Target, a Nif11 domain-containing protein from Enterobacterales: MSVPLFEQFYQQGKKDKLAGVSREQAQQQADYFSSPAFLDAIQRESEFAGKTYSQSQNKKWRLLLSQEAAGAYWDGYEGRK

Starting antibody Fv, with VH and VL each numbered sequentially: VH: QVQLQESGPGLVKPSETLSLTCTVSGGSISTRNWTWIRQPPGKGLEWIGYIFSLGDTDYNPSLKSRVTISVDTSKSQFSLKLSSVTAADTAVYYCATIHLFSSYFGLFMGVWGHGTTVTVSS VL: DIQMTQSPSSVSASVGDRVTITCRASQGIGKELAWYQQKPGKAPKLLIYAASSLQSGVPSRFSGSGSGTDFTLTISSLQPEDFATYYCQQYDVDGSTFGQGTKVEIK

This is the structural model for those sequences.
């Protein structure tokens, strides 16, 4: 069963804060969510059999994925609910 | 948890601009994506548009020439403006969250506001 | 532009009945489909996302199936609180389309 992306990255941010990860290190983690390595891995897990995305749709989806992951991570790190 | 509340005038005159605000509480507006949906009396749901966290928008082609959706992060609000309204724009207007899941592409509306009725009448 | 067609437009049923609602997309949408329940005077409530995934807090008598163009919402044993209008929704990054709705009424 799928886990919502928000919950996954929210919990990672919360865990990092509790472990004493600095704000600078947290920014590096958030920057990773824009990396090709991260996006390729998540998109591979998220690909849906039988559907073909246009280049513009794929580009937009990757942007939204990056923003959702980083936003959720920061919400967890900053303690926003 | 995220909570949404629509606000704005309930009565708008024909040819004027309908203006609504959705106030977001319990979450960050700048890190999430939002949508407006409407429902004419006794009819089904119609998607109006999306606004994404970086300000990018997508609008229903049938409304695109008259619709603007925007965000004010300092007030934790996003808004809808629909210009040149007619009686056909009478509806309940909803704001909602848009979400992603790791196993599937797509944007679905998880949390909805309560809706606000807008009547377009002389 | 993707069109979503629901059937039936309405169904009259008794408590305990099995109710099946279908939704057809004008072109393949994979599993990018959600189902919503709406009661009079209330906002729609998400039931099913990704065609078959049950939203938290939704009773297990609701289920969804399908992929591609043909999708089904099933209520295995209708309860008094299930009399409502049900909508399917296609969603993707470029936009969204709702079906016209199916009203489930008491017989």
């Amino acid at each position: 069963m799928s886990v919502p992306l928000f919950e996954q990255f929210y919990q990672q941010g919360k865990k990092d804060k509790l472990a004493g990860v600095s704000r600078e290190q947290a920014q590096q983690q958030a920057d990773y969510f824009s990396s090709p390595a991260f996006l390729d891995a998540i998109q591979r897990e998220s690909e849906f059999a039988g559907k073909t995305y246009s280049q513009s749709q794929n580009k937009k989806w990757r942007l939204l994925l990056s923003q959702e992951a980083a936003g959720a991570y920061w919400d967890g790190y900053e303690g926003r609910k | 948890q995220v909570q949404l509340q629509e606000s704005g005038p309930g009565l708008v005159k024909p040819s004027e601009t309908l203006s609504l605000t959705c106030t977001v509480s319990g979450g960050s507006i700048s890190t999430r994506n939002w949508t407006w949906i409407r429902q004419p009396p006794g009819k089904g749901l119609e998607w109006i548009g999306y606004i994404f966290s970086l300000g990018d928008t997508d609008y229903n082609p049938s409304l695109k020439s008259r619709v603007t959706i925007s965000v004010d992060t300092s007030k934790s609000q996003f808004s809808l403006k629909l210009s040149s309204v007619t009686a056909a724009d009478t509806a309940v207007y909803y704001c909602a969250t848009i979400h992603l899941f790791s196993s599937y592409f797509g944007l679905f509306m998880g949390v909805w506001g309560h809706g606000t009725t807008v009547t377009v009448s002389s | 532009d993707i069109q979503m067609t629901q059937s039936p437009s309405s169904v009259s049923a008794s408590v305990g009945d099995r109710v099946t609602i279908t939704c057809r997309a004008s072109q393949g949408i994979g599993k990018e489909l959600a189902w919503y329940q709406q009661k009079p005077g209330k906002a729609p409530k998400l039931l099913i996302y990704a065609a078959s995934s049950l939203q938290s807090g939704v009773p297990s008598r609701f289920s969804g199936s399908g992929s591609g163009t043909d999708f089904t919402l099933t209520i295995s044993s209708l309860q008094p609180e299930d009399f409502a209008t049900y909508y399917c929704q296609q969603y993707d990054v470029d936009g969204s389309t709702f079906g016209q709705g199916t009203k489930v009424e008491i017989k």

All structures and binding effects below come from computation, not from measurement.

## Variant 1

VH S102G/G106L altered CDR-H3, where S102 lay against target L5 and made a backbone hydrogen bond with S46, and G106 grazed W61. Carrying the pair, the binder was predicted to attach less firmly. No reliable pose emerged; moving a glycine may have disturbed the loop's shape.

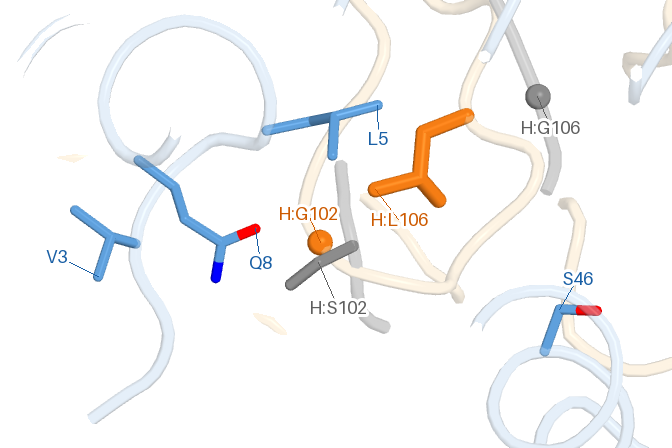
VH S102G/G106L near target L5 and S46, with old side chains gray, new ones orange and target residues blue. Only one of the repeated predictions is pictured each time, with dashes for its possible hydrogen bonds; the text counts only contacts that most of the models share.

## Variant 2

VH S28D/F52R replaced a CDR-H1 serine skirting target D75 and R80, and a CDR-H2 ring resting on K60 and L64. Engineered into the incumbent, still the starting design, the substitutions loosened predicted binding. The pose was uncertain, but arginine would plausibly fit poorly between a lysine and a leucine.

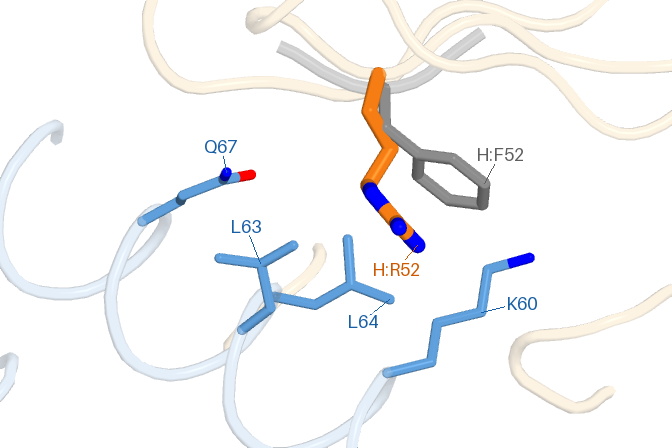
VH F52R near target K60 and L64, with the variant laid onto the earlier pose.

## Variant 3

VH N33G/F105Y came with VL I29T. N33 brushed target L64, Q67 and E68, F105 nestled against Q43, Y53 and W61, and I29 just reached K51. The binder was predicted to bind worse than the incumbent. Without a dependable pose, burial of the new tyrosine hydroxyl was only one possible cause.

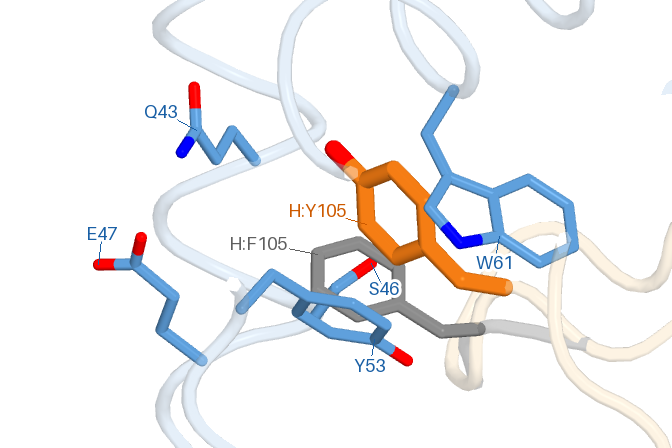
VH F105Y near target Q43, Y53 and W61.

## Variant 4

VH N33Q lengthened the amide beside target L64, Q67 and E68, while VL G30F added a ring where glycine skimmed F48 and K51. The combination was computed to be unfavorable for binding. The binder could not be placed with confidence, so crowding remained a guess.

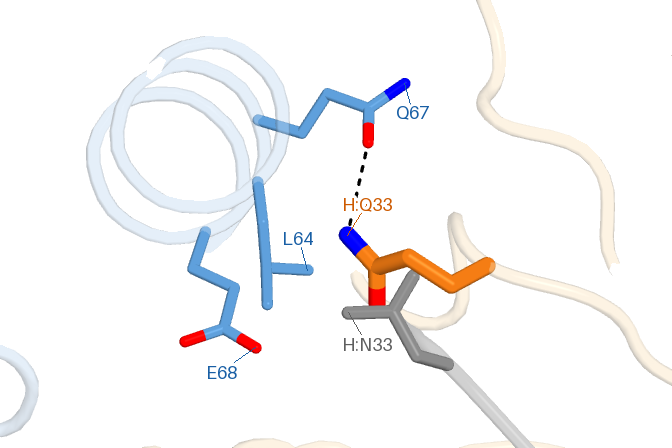
VH N33Q near target L64, Q67 and E68.

## Variant 5

VH L54I/Y104W changed residues leaning on target Q67 and F48, respectively. With both included, the binder was expected to track the incumbent closely, and neither was kept. I54 met target L63 instead, and W104 only brushed S46, F48 and W61, so the larger ring apparently added little.

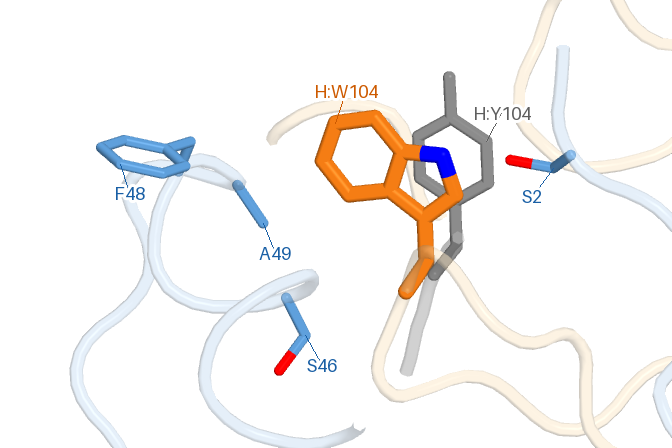
VH Y104W near target S46 and F48.

## Variant 6

VH G106R replaced the glycine near target W61. VL D94S removed a CDR-L3 carboxylate that hydrogen-bonded to target Q57 and paired with K60. Predicted attachment was less firm, and the pose was unresolved. Either the lost salt bridge or the bulky arginine could have been responsible.

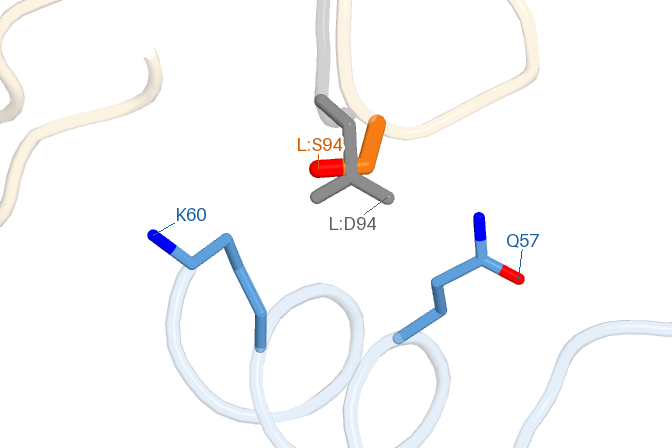
VL D94S near target Q57 and K60.

## Variant 7

VH F52I/G106A replaced the ring on target K60 and L64 and the glycine by W61. The substitutions tightened modelled binding, and this variant became the incumbent. I52 sat against target L63, L64 and Q67, while VH L100 traded L64 for L65. A106 made no lasting contact. A branched aliphatic side chain may suit this leucine-rich helix face, though alanine could also have steadied CDR-H3.

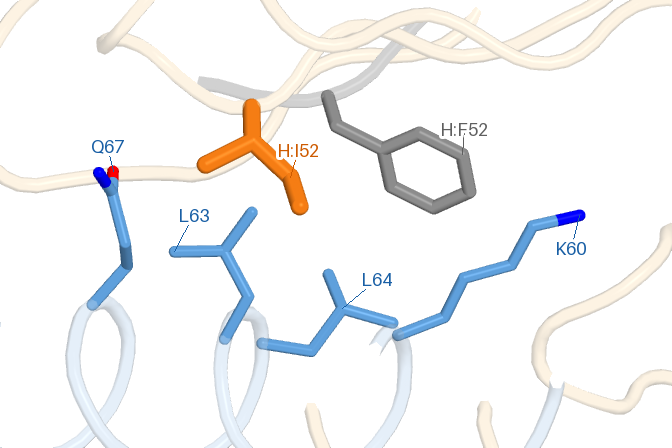
VH F52I near target L63, L64 and Q67.

## Variant 8

VH S53D/D58N moved a negative charge within CDR-H2. S53 had hydrogen-bonded to target Q67, and D58 had formed a salt bridge with K60. The binder was predicted to bind far worse than the incumbent. No trustworthy pose was found, perhaps because two polar anchors were disrupted at once.

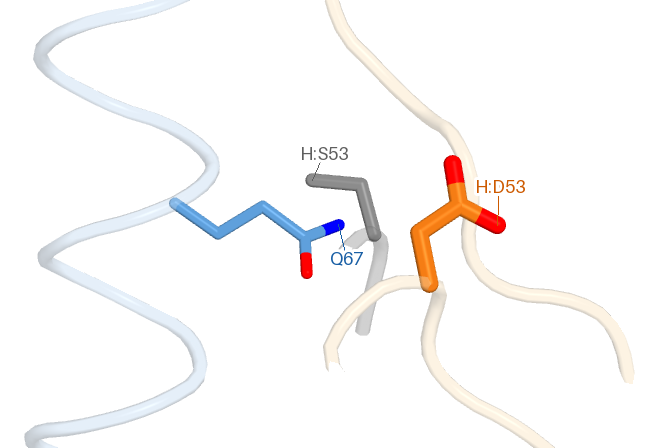
VH S53D near target Q67.

## Variant 9

VH I52M/L100W altered two hydrophobic contacts. I52 covered target L63, L64 and Q67, while L100 lay against L5, W61 and L65 and shared a backbone hydrogen bond with L5. The pair was unfavorable for predicted binding and left the pose in doubt. Tryptophan may have been too large, or methionine too flexible.

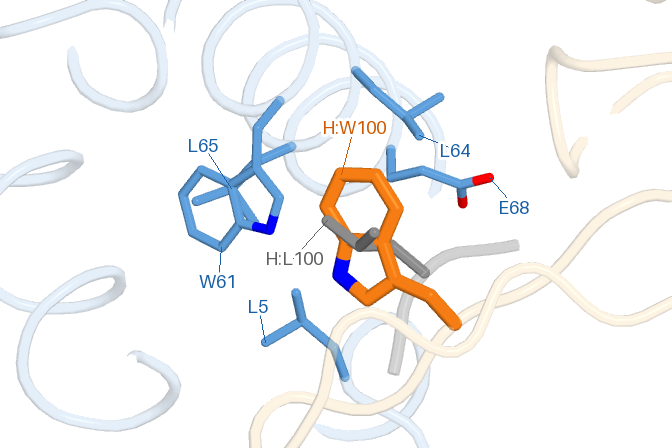
VH L100W near target L5, W61 and L65.

## Variant 10

VH N33G removed the side chain near target L64, Q67 and E68. VL E32K reversed a CDR-L1 charge that paired with target K51 and hydrogen-bonded to Y53. With these included, the binder was expected to fall far short of the incumbent. There was no credible pose. Repulsion from target K51 seemed likely, although N33G had also appeared in a weaker variant earlier.

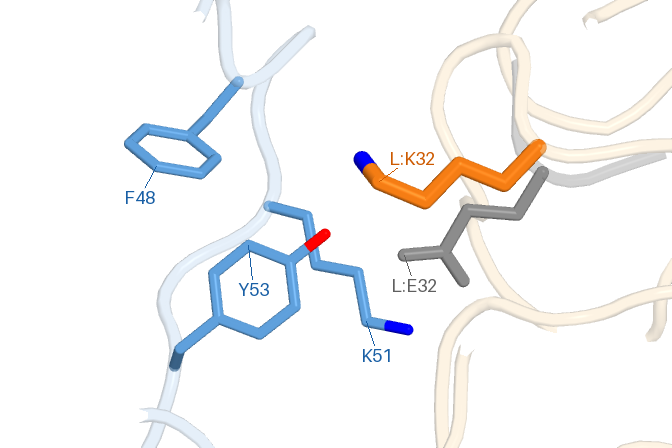
VL E32K near target K51 and Y53, with the variant laid onto the earlier pose.

## Variant 11

VH T31Y/R32H changed CDR-H1. T31 touched target G71 and hydrogen-bonded to D75, while R32 rested on F6 and formed a salt bridge with D75. The binder was predicted to attach about as firmly, and the incumbent stayed. Y31 spread over target A70, G71 and W74, but H32 scarcely reached D75. VH L100 exchanged target W61 for L64. New packing may have offset the lost polar bonds.

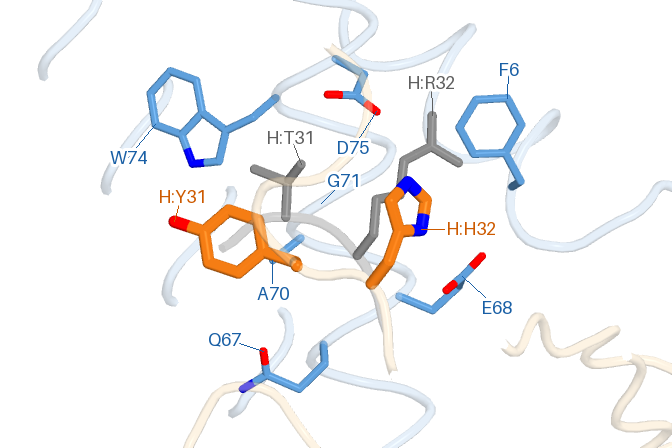
VH T31Y/R32H near target G71, W74 and D75.

## Variant 12

VH F101G removed a CDR-H3 ring lying on target S2 and V3, and VL Y91L replaced a residue with no persistent target contact. The substitutions greatly tightened predicted binding, giving a new incumbent.

G101 only grazed target L5 and L91 still made no steady contact, but the pose shifted. VH L100 regained target L64, and VH Y104 reached A49 and hydrogen-bonded to the G50 backbone. VH I52 left target L64, and VH S102 and S103 lost hydrogen bonds to S46 and E47. Shedding bulk may have let CDR-H3 reseat, though neither substitution was tested alone.

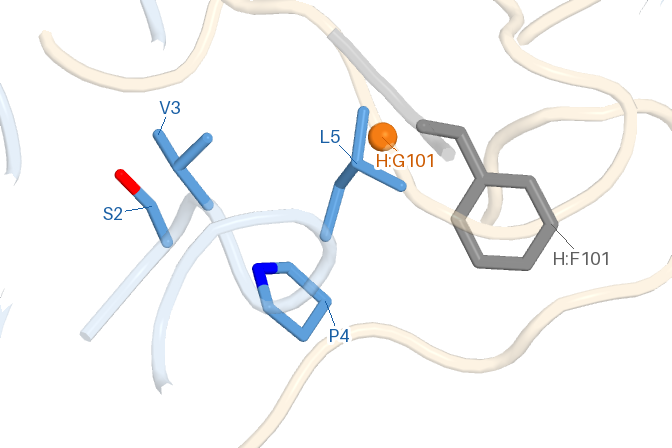
VH F101G near target S2, V3 and L5.

## Variant 13

VH S30T/A106Q enlarged residues that lightly touched target Q67 and K51, respectively. The binder was computed to bind worse than the incumbent. T30 brushed target F6, and Q106 found no steady partner. Although VH I52 recovered target L64, VH S102 lost L5 and VH Y104 lost A49 and G50, suggesting that CDR-H3 had been displaced.

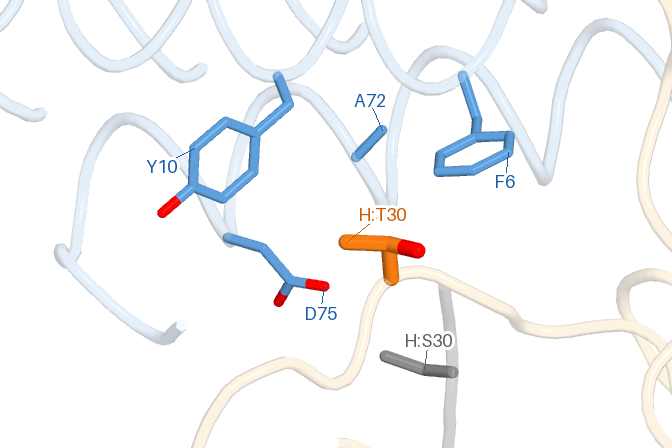
VH S30T near target F6, with the old binder laid onto the new pose.

## Variant 14

VH I98L reshaped a CDR-H3 residue just reaching target L64 and E68, and VL G30N replaced a glycine that now had no regular contact. The pair was favorable for predicted binding and entered the incumbent.

L98 settled against target L64, and N30 skimmed G50. VH I52 regained target L64, VH H99 hydrogen-bonded to E68, and VH S102 moved from L5 to P4, while VH L100 lost L5 and L64. Leucine's branching may have fitted the helix better, but the rearrangement obscured the cause.

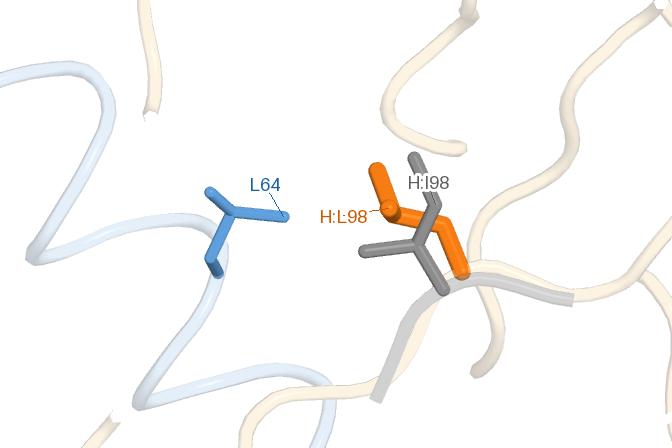
VH I98L near target L64.

## Variant 15

VH Y104D/A106Y removed a ring lying on target A49 and K51 and added one where alanine grazed K51. With both included, the binder was expected to underperform the incumbent. D104 hardly reached target F48, while Y106 rested on it. VH S102 gained target F6 and VH F105 gained F6 and F48, but F105 lost E45 and a backbone hydrogen bond with K51, and VH L100 lost W61. The relocated ring apparently could not make up for the disturbed loop.

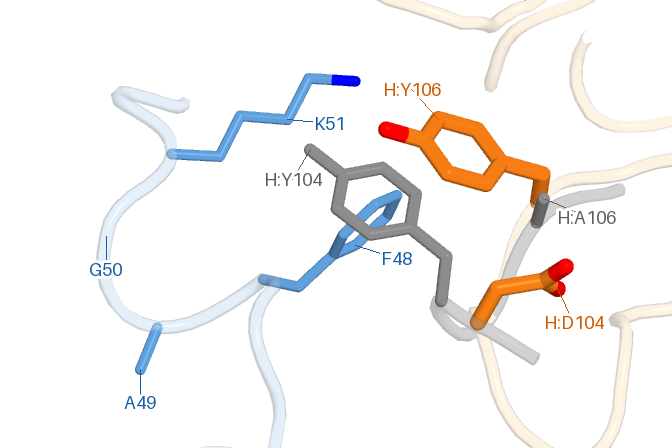
VH Y104D/A106Y near target F48, A49 and K51.

## Variant 16

VH D56V/M109L came with VL E32D. D56 lay at the edge of target K60 and L63, M109 had no stable contact, and E32 bonded to K51 and Y53. The binder was predicted to attach more firmly, and all three were kept.

V56 packed against target K60 and L63, plausibly a better match for the leucine and the lysine's aliphatic stem. D32 kept the K51 salt bridge but lost the Y53 hydrogen bond, and L109 stayed out of steady contact. VH L100 regained target L64 and VH F105 added A49 and K51, while VH N33 left L64. The individual contributions were not separated.

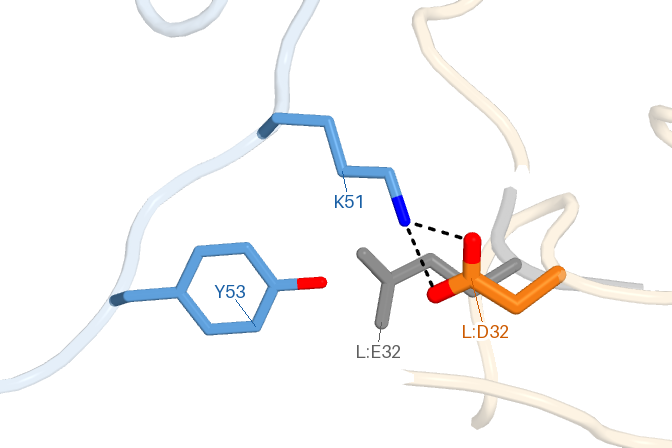
VL E32D near target K51 and Y53.

## Overall best design

Variant 16 was the best, with a confidently modelled interface and predicted binding far better than the start. It carried VH F52I/D56V/I98L/F101G/G106A/M109L and VL G30N/E32D/Y91L.

Final sequence: VH: QVQLQESGPGLVKPSETLSLTCTVSGGSISTRNWTWIRQPPGKGLEWIGYIISLGVTDYNPSLKSRVTISVDTSKSQFSLKLSSVTAADTAVYYCATLHLGSSYFALFLGVWGHGTTVTVSS VL: DIQMTQSPSSVSASVGDRVTITCRASQGINKDLAWYQQKPGKAPKLLIYAASSLQSGVPSRFSGSGSGTDFTLTISSLQPEDFATYYCQQLDVDGSTFGQGTKVEIK

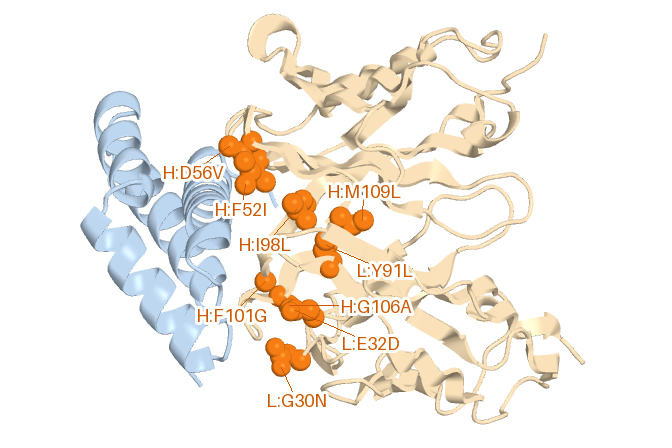
The final complex, with the target pale blue, the binder pale orange and side chains differing from the start as orange spheres.

## What the predictions favored

The predictions favored a hydrophobic CDR-H3 center. VH F105 lay among target L5, F6, I42, W61 and L65, VH L100 contacted F6, W61, L64 and L65, and VH Y104 covered A49 to K51. Aliphatic side chains at VH 52, 56 and 107 suited the target helix face formed by K60, L63 and L64.

Complementary charges surrounded this center: VH R32 with target E68 and D75, VH D58 with K60, and an acid at VL 32 with K51. VH H99, VH S102 and VL D94 added hydrogen bonds to target E68, the L5 and F6 backbone, and Q57, respectively.

The largest predicted gain came with smaller residues at VH 101 and VL 91. The predictions argued against anything larger than alanine at VH 106, replacing VH N33, putting a positive charge opposite target K51, or removing the acids near target K60. Because substitutions were always tested in groups, these preferences remained inferences.